The target was CutC, a PF03932 family protein.

Target sequence: MSASGLEVAADSVASAVAAQDGGAMRVELCGGLDGGGLTPSFGTLAVVRARLRIPLYVLIRPRVGDFVFSADEVEAMRRDVQQCVALGCDGVVLGALDRHGQVDMDTMRVLIDAAGSLGVTFHRAIDVSAEPARALEDAIALGCERVLTSGARASAIEGADVIAALVRQAAGRIGIMPGAGVSEHNVADLRARTGACEFHASARGPVAAQVPAPHAYISDLGGDYQRTDVQRVRRIVDVLGASAAAAG

Starting minibinder sequence: MSRRERKRLLRKILKVIRALLRVLIAEIRKARRGGNGKAFKRLRPMRERLREQHRIVHRLLAQ

Predicted complex (target, then binder):
Amino acid sequence: MSASGLEVAADSVASAVAAQDGGAMRVELCGGLDGGGLTPSFGTLAVVRARLRIPLYVLIRPRVGDFVFSADEVEAMRRDVQQCVALGCDGVVLGALDRHGQVDMDTMRVLIDAAGSLGVTFHRAIDVSAEPARALEDAIALGCERVLTSGARASAIEGADVIAALVRQAAGRIGIMPGAGVSEHNVADLRARTGACEFHASARGPVAAQVPAPHAYISDLGGDYQRTDVQRVRRIVDVLGASAAAAG
Amino acid sequence: MSRRERKRLLRKILKVIRALLRVLIAEIRKARRGGNGKAFKRLRPMRERLREQHRIVHRLLAQ
């Protein structure tokens, strides 16, 4: 039985540090996690790189919406990948589709070439691709280390059967990492149903604003927010450790 | 060794580690494409050890 582990999606320095302190095997750093995540600012990236001793992967996603990128957007992504290389990151998290919903092999090659020796995770663009099984083979051909997927459903638990099928199809050639809605309450069931070894969660809890929001009618500024909770990270990691021991 | 000399050495070490990683990654990709499962499984742990060393040296350079 392979050891199981948790990747934590973090959108701040505090969240990345909490992930490490809670026992995450890896951090995926992004910005704006409430909107699905975007490329983090250079400043956040640089500080996180200095604080983490565990592997750091960085989301490269220039905007919300679909994953069909223009030439200018690909160039922006390429430059962001170059920054990750320069800062000594361990990997990048990528995904691009063509207008037919298939993996955009040309865009992916441009970005992977820029990544050089960094690892590559293919993200949840697979979940909105026309053919997830084909996208998996494309990710393997591109040399990606793993695919992050919810099984083309809103949550990994809902998509568990599809995730299990992808694990079987991969046959050890690439890691399949379930994500979306993963928690201490469902990760053992996900492992049992899917056969996956690595799991992806944000493990967030609420944080009260230090300054009260003065105007209820300004809904896009201020107020309470979400941050990775070290205790939730620990609980997920503990569940993964306990389940692995019981299975062995 | 002075701080300046130490940083110069660490930069040289990073260049060597990166060159080794490029070669190793190319070999891993070749093994996967050619269906050489033994080489693929053997080479991946070596890549992970080099990435760990790269992380360590990069962190030392930041000090």

All structures and binding outcomes described here were predicted by computation, and none was measured in an experiment.

## Mutant 1: I25Y/R55I

In the starting binder, I25 on helix 1 lay against target S117, while R55 on helix 2 touched target P55 and formed a salt bridge with target D90. With I25Y/R55I, computed binding went down sharply, and the starting design remained the incumbent. The mutant could not be placed reliably on the target. The lost charge, the bulky tyrosine or both may have been responsible.

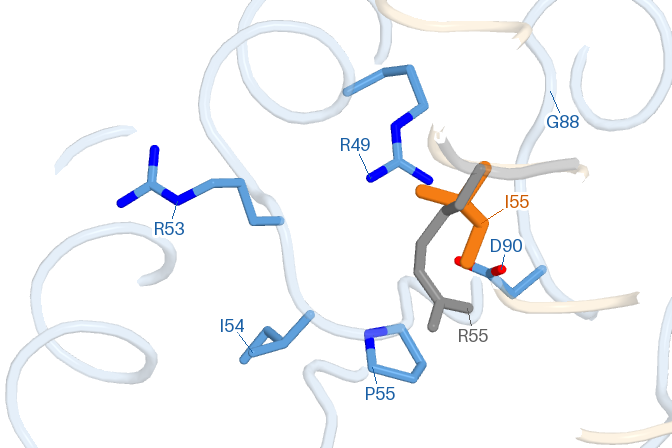
R55I laid onto the earlier design's pose, with the old side chain gray, the new one orange, and target residues including P55 and D90 blue. In every panel, a dashed line is a polar contact in that particular model; the text goes by what most predictions agree on, which may be fewer bonds.

## Mutant 2: R32K/R59L

R32K/R59L replaced two binder arginines. R32 on helix 1 had touched target I140 and G143 and hydrogen-bonded to the target's C144 backbone; R59 on helix 2 had rested against target R53. Computed binding went down, and the pair was dropped. No dependable complex emerged, and neither change could be blamed separately.

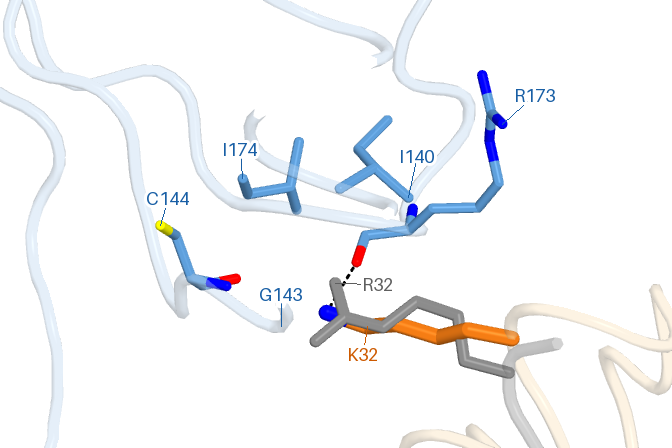
R32K beside target I140, G143 and C144.

## Mutant 3: L20Q

L20Q changed a helix 1 leucine that had no consistent contact with the target. Computed binding went up, making this mutant the incumbent. The glutamine also made no lasting contact, but binder R29 and R32 gained hydrogen bonds to the target backbone at G143 and E145, respectively, while binder R32 and F40 lost some packing. The benefit was probably indirect, perhaps a shift in how the helices sat.

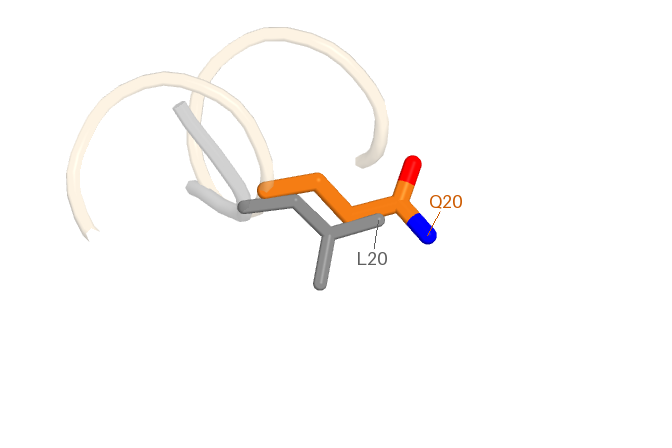
L20Q, with no target residue near enough to draw.

## Mutant 4: R22V/I25N

R22V/I25N altered two helix 1 residues facing target S117, which R22 had only grazed and I25 had pressed against. Computed binding rose, and both changes were carried forward. V22 now nestled against the serine and N25 hydrogen-bonded to its backbone, although binder R29 lost its hydrogen bond. A compact nonpolar group beside a polar amide plausibly suited this loop, but neither was tested alone.

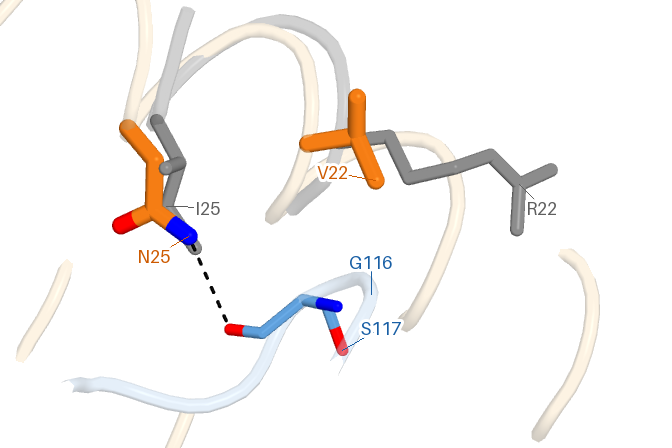
R22V/I25N beside target G116 and S117.

## Mutant 5: R47Y/H58N

On helix 2, R47 formed a salt bridge with target E145, and H58 lay across target L87 and G88, hydrogen-bonding to the latter's backbone. R47Y/H58N sent computed binding far down and was discarded. Y47 merely brushed target S117 and E145, N58 kept only the packing against target G88, and binder V22 and N25 lost their earlier interactions. A few new helix 1 contacts apparently could not compensate.

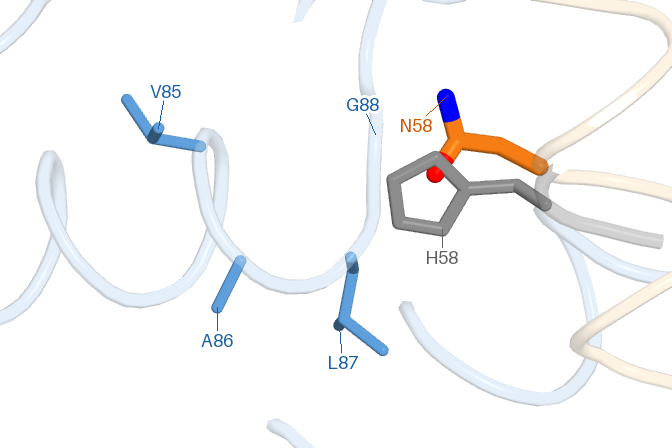
H58N beside target V85, A86, L87 and G88.

## Mutant 6: L21H

L21H put histidine in place of a helix 1 leucine that leaned on target S117. Computed binding fell far below the incumbent's, and the binder's position became uncertain. A flat, polar ring may have fitted poorly where leucine had supplied nonpolar packing.

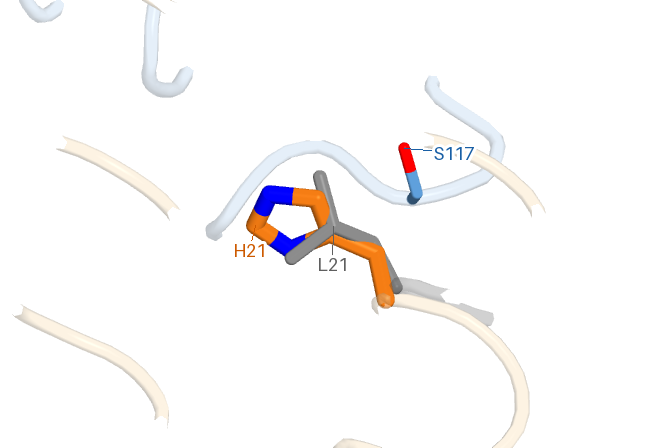
L21H beside target S117.

## Mutant 7: R47K

R47K kept the positive charge of the helix 2 residue paired with target E145. The result was a steep drop in computed binding, with no trustworthy bound arrangement, so arginine stayed. Charge alone seemed insufficient: lysine is shorter and, like the tyrosine tried earlier, lacks the guanidinium group that can offer a carboxylate two aligned hydrogen bonds.

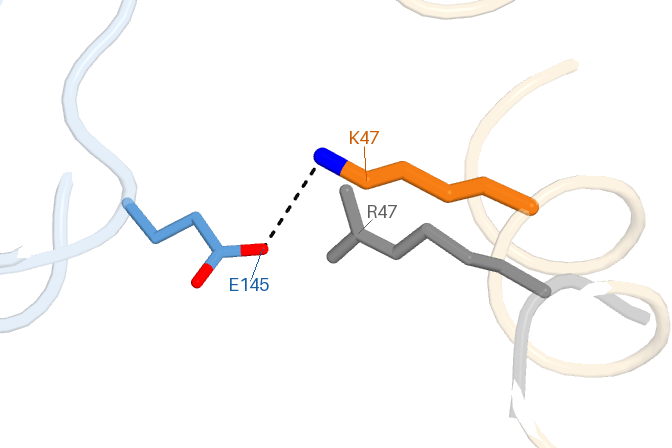
R47K beside target E145.

## Mutant 8: R33W

R33 on helix 1 donated a hydrogen bond to the backbone of target A141. With R33W, computed binding went down heavily, and the incumbent stood. The tryptophan settled against target I140 and A141 without that bond, suggesting that nonpolar contact was a poor substitute for hydrogen bonding at this end of a target helix.

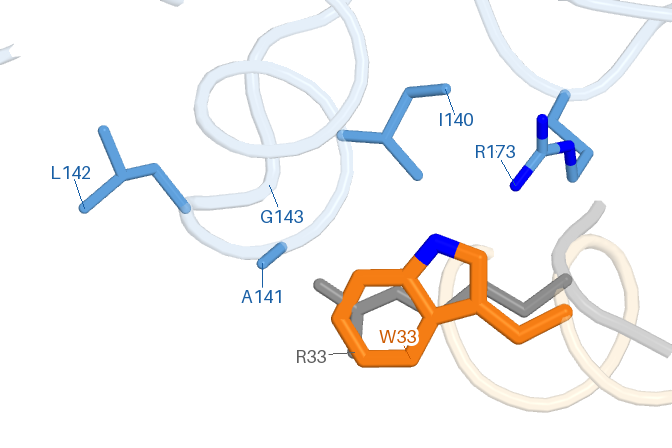
R33W beside target I140, A141 and G143.

## Mutant 9: R51E

R51E reversed the charge of the other helix 2 arginine bridged to target E145. Computed binding plunged, and the change was set aside. No convincing complex was found, probably because repulsion between two carboxylates had replaced an attraction.

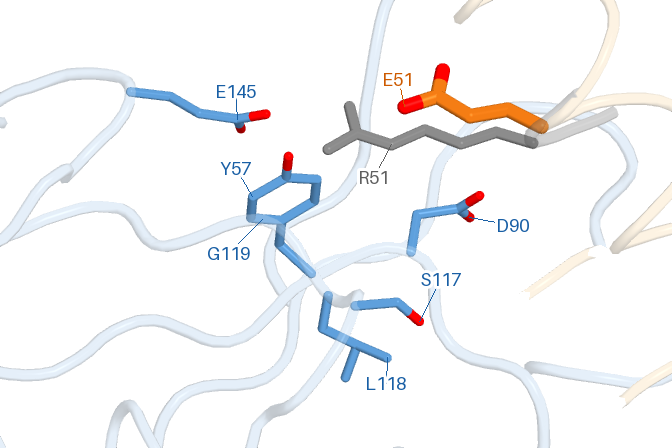
R51E laid onto the earlier design's pose, near target Y57, D90 and E145.

## Mutant 10: R44T

R44T shortened a helix 2 residue that formed a salt bridge with target E198. Computed binding was essentially unchanged, and the incumbent was retained. Threonine found no regular partner on the target, so that salt bridge appeared to contribute little.

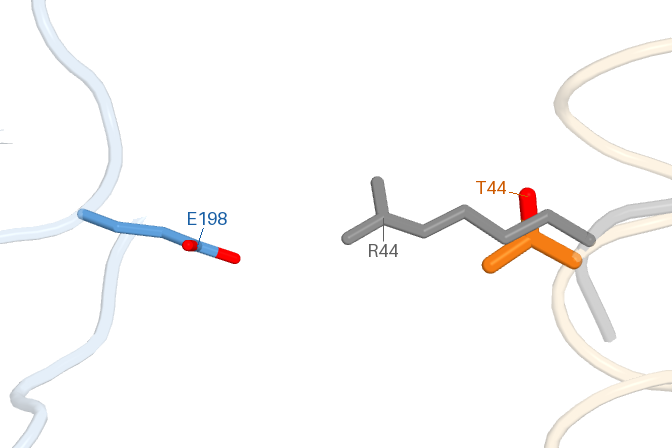
R44T near target E198.

## Mutant 11: R59F

R59F exchanged the helix 2 arginine that lay against target R53, close to its like charge. Computed binding went down a long way, leaving the incumbent in place. The mutant had no well-defined position on the target. Arginines can stack despite their charges while staying hydrated, which neither phenylalanine nor the earlier leucine may have been able to mimic.

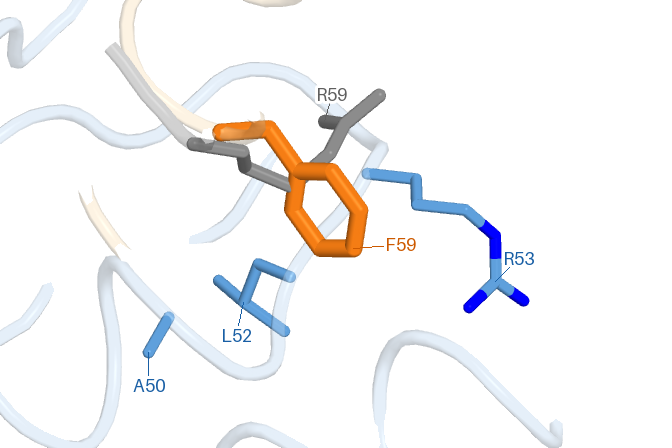
R59F beside target A50, L52 and R53.

## Mutant 12: R29L

R29 on helix 1 rested on target G143. R29L lowered computed binding greatly and was not kept. With no reliable complex to inspect, the cause stayed uncertain, though leucine may have lacked the reach or polarity to meet this loop.

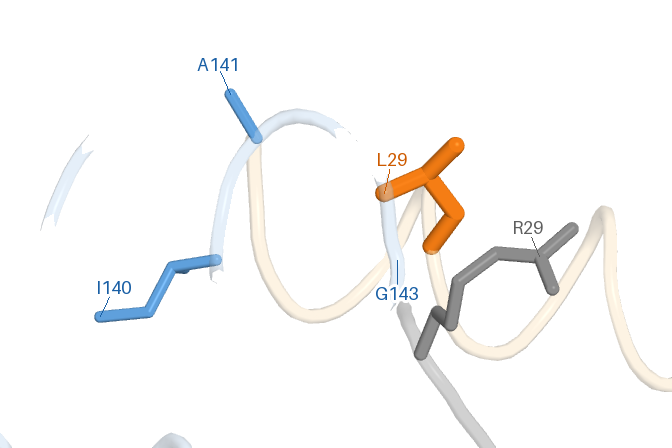
R29L beside target I140, A141 and G143.

## Mutant 13: H54N/L60E

H54N/L60E changed two helix 2 residues: H54 sat against target G88, and L60 had no persistent target contact. Computed binding went up, and the mutant became the incumbent. N54 only skimmed that glycine and E60 stayed unengaged, but binder R51 gained a hydrogen bond to target Y57. The smaller asparagine may have let the helix settle, or glutamate may have suited its surroundings better; the effects were not separated.

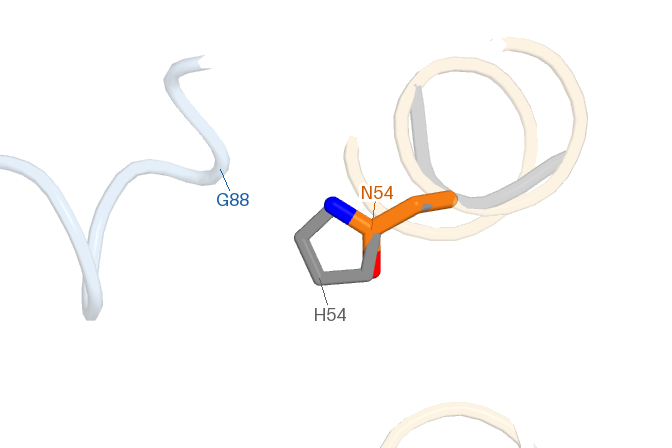
H54N beside target G88.

## Mutant 14: R44I

By this point, R44 on helix 2 made only glancing contact with target S2. With R44I, computed binding went down, so arginine was kept. Isoleucine made no stable target contact, and binder R33 lost a hydrogen bond to the backbone of target I140. Since threonine had been tolerated in an earlier background, an indirect effect of the more hydrophobic side chain seemed likelier than a need for arginine.

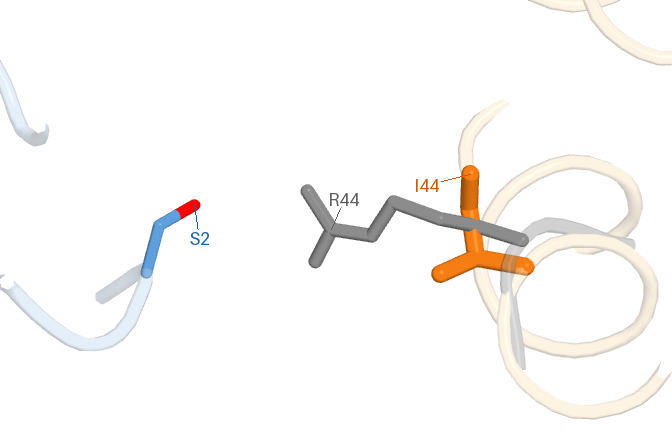
R44I near target S2.

## Mutant 15: L14I

L14I swapped a helix 1 leucine with no sustained target contact for its isomer. Computed binding rose, and the change joined the incumbent. Isoleucine likewise did not engage the target, so the contacts did not explain the gain.

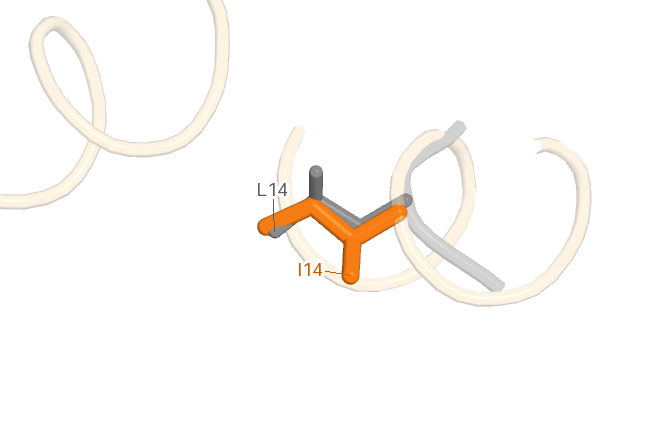
L14I, with no target residue close enough to show.

## Mutant 16: R18I/H58L

R18 on helix 1 hydrogen-bonded to the backbone of target V85, while H58 on helix 2 did so at target A86 and covered target L87 and G88. R18I/H58L drove computed binding far down and was rejected. No credible bound structure remained. Neither new side chain could form hydrogen bonds, a plausible cause, though the share of each was unknown.

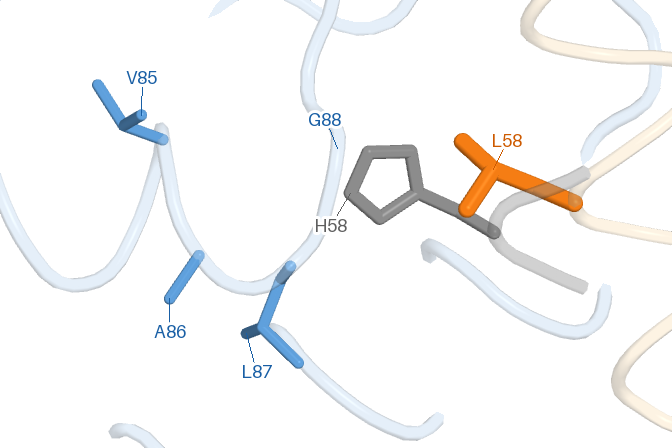
H58L beside target V85, A86, L87 and G88.

## Mutant 17: R33Y/R55I

R33Y/R55I replaced an arginine on each binder helix. R33 had hydrogen-bonded to the target backbone at I140 and A141. R55 had formed a salt bridge with target D90, bonded to the target's R53 backbone and touched target R49 and P55. Computed binding went down steeply, and the incumbent held. The binder could not be located with confidence, perhaps because polar anchors on both helices were lost together.

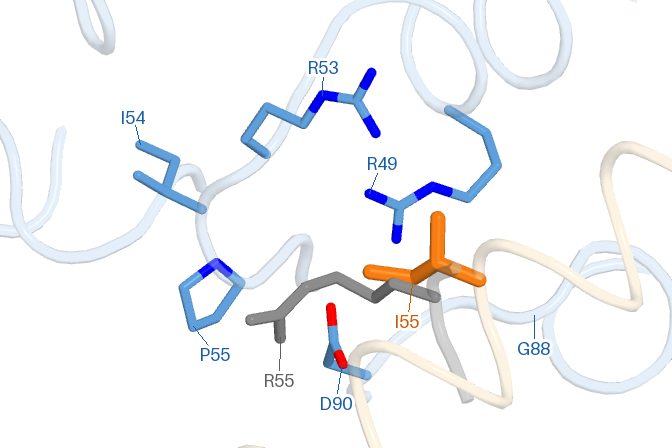
R55I among target R49, R53, P55 and D90.

## The resulting design

The best design overall was mutant 15, carrying L14I/L20Q/R22V/I25N/H54N/L60E. Its computed binding stood far above that of the start, and its interface was predicted with confidence.

Final sequence: MSRRERKRLLRKIIKVIRAQLVVLNAEIRKARRGGNGKAFKRLRPMRERLREQNRIVHRELAQ

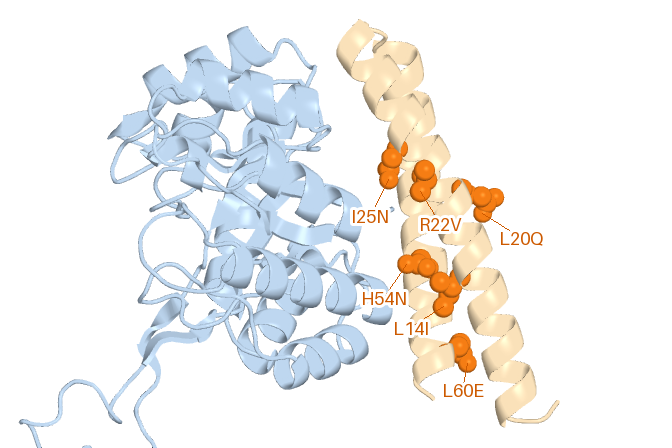
The whole final complex, with the target pale blue, the binder pale orange, and side chains that differ from the start as orange spheres.

## What the predictions favored

The predictions favored a binder that met CutC's acidic side chains and exposed backbone with hydrogen-bond donors, chiefly arginine. On helix 2, R47 and R51 converged on target E145, and even lysine could not stand in for R47. Binder R59 was preferred to phenylalanine beside target R53, despite the like charge. Binder R55 engaged target D90, and binder H58 met target A86 to G88, although both were changed only alongside other residues.

On helix 1, the favored arrangement around target S117 was aliphatic L21 and V22 with polar N25. Binder R18, R32 and R33 supplied hydrogen bonds to the target backbone, and binder R29 rested on target G143; single changes supported arginine at positions 29 and 33.

The predictions argued against replacing these polar contacts with aromatic or aliphatic groups, placing an acid opposite target E145, or putting histidine at binder position 21. They also rewarded changes without direct target contact, as L20Q and L14I each raised computed binding on its own.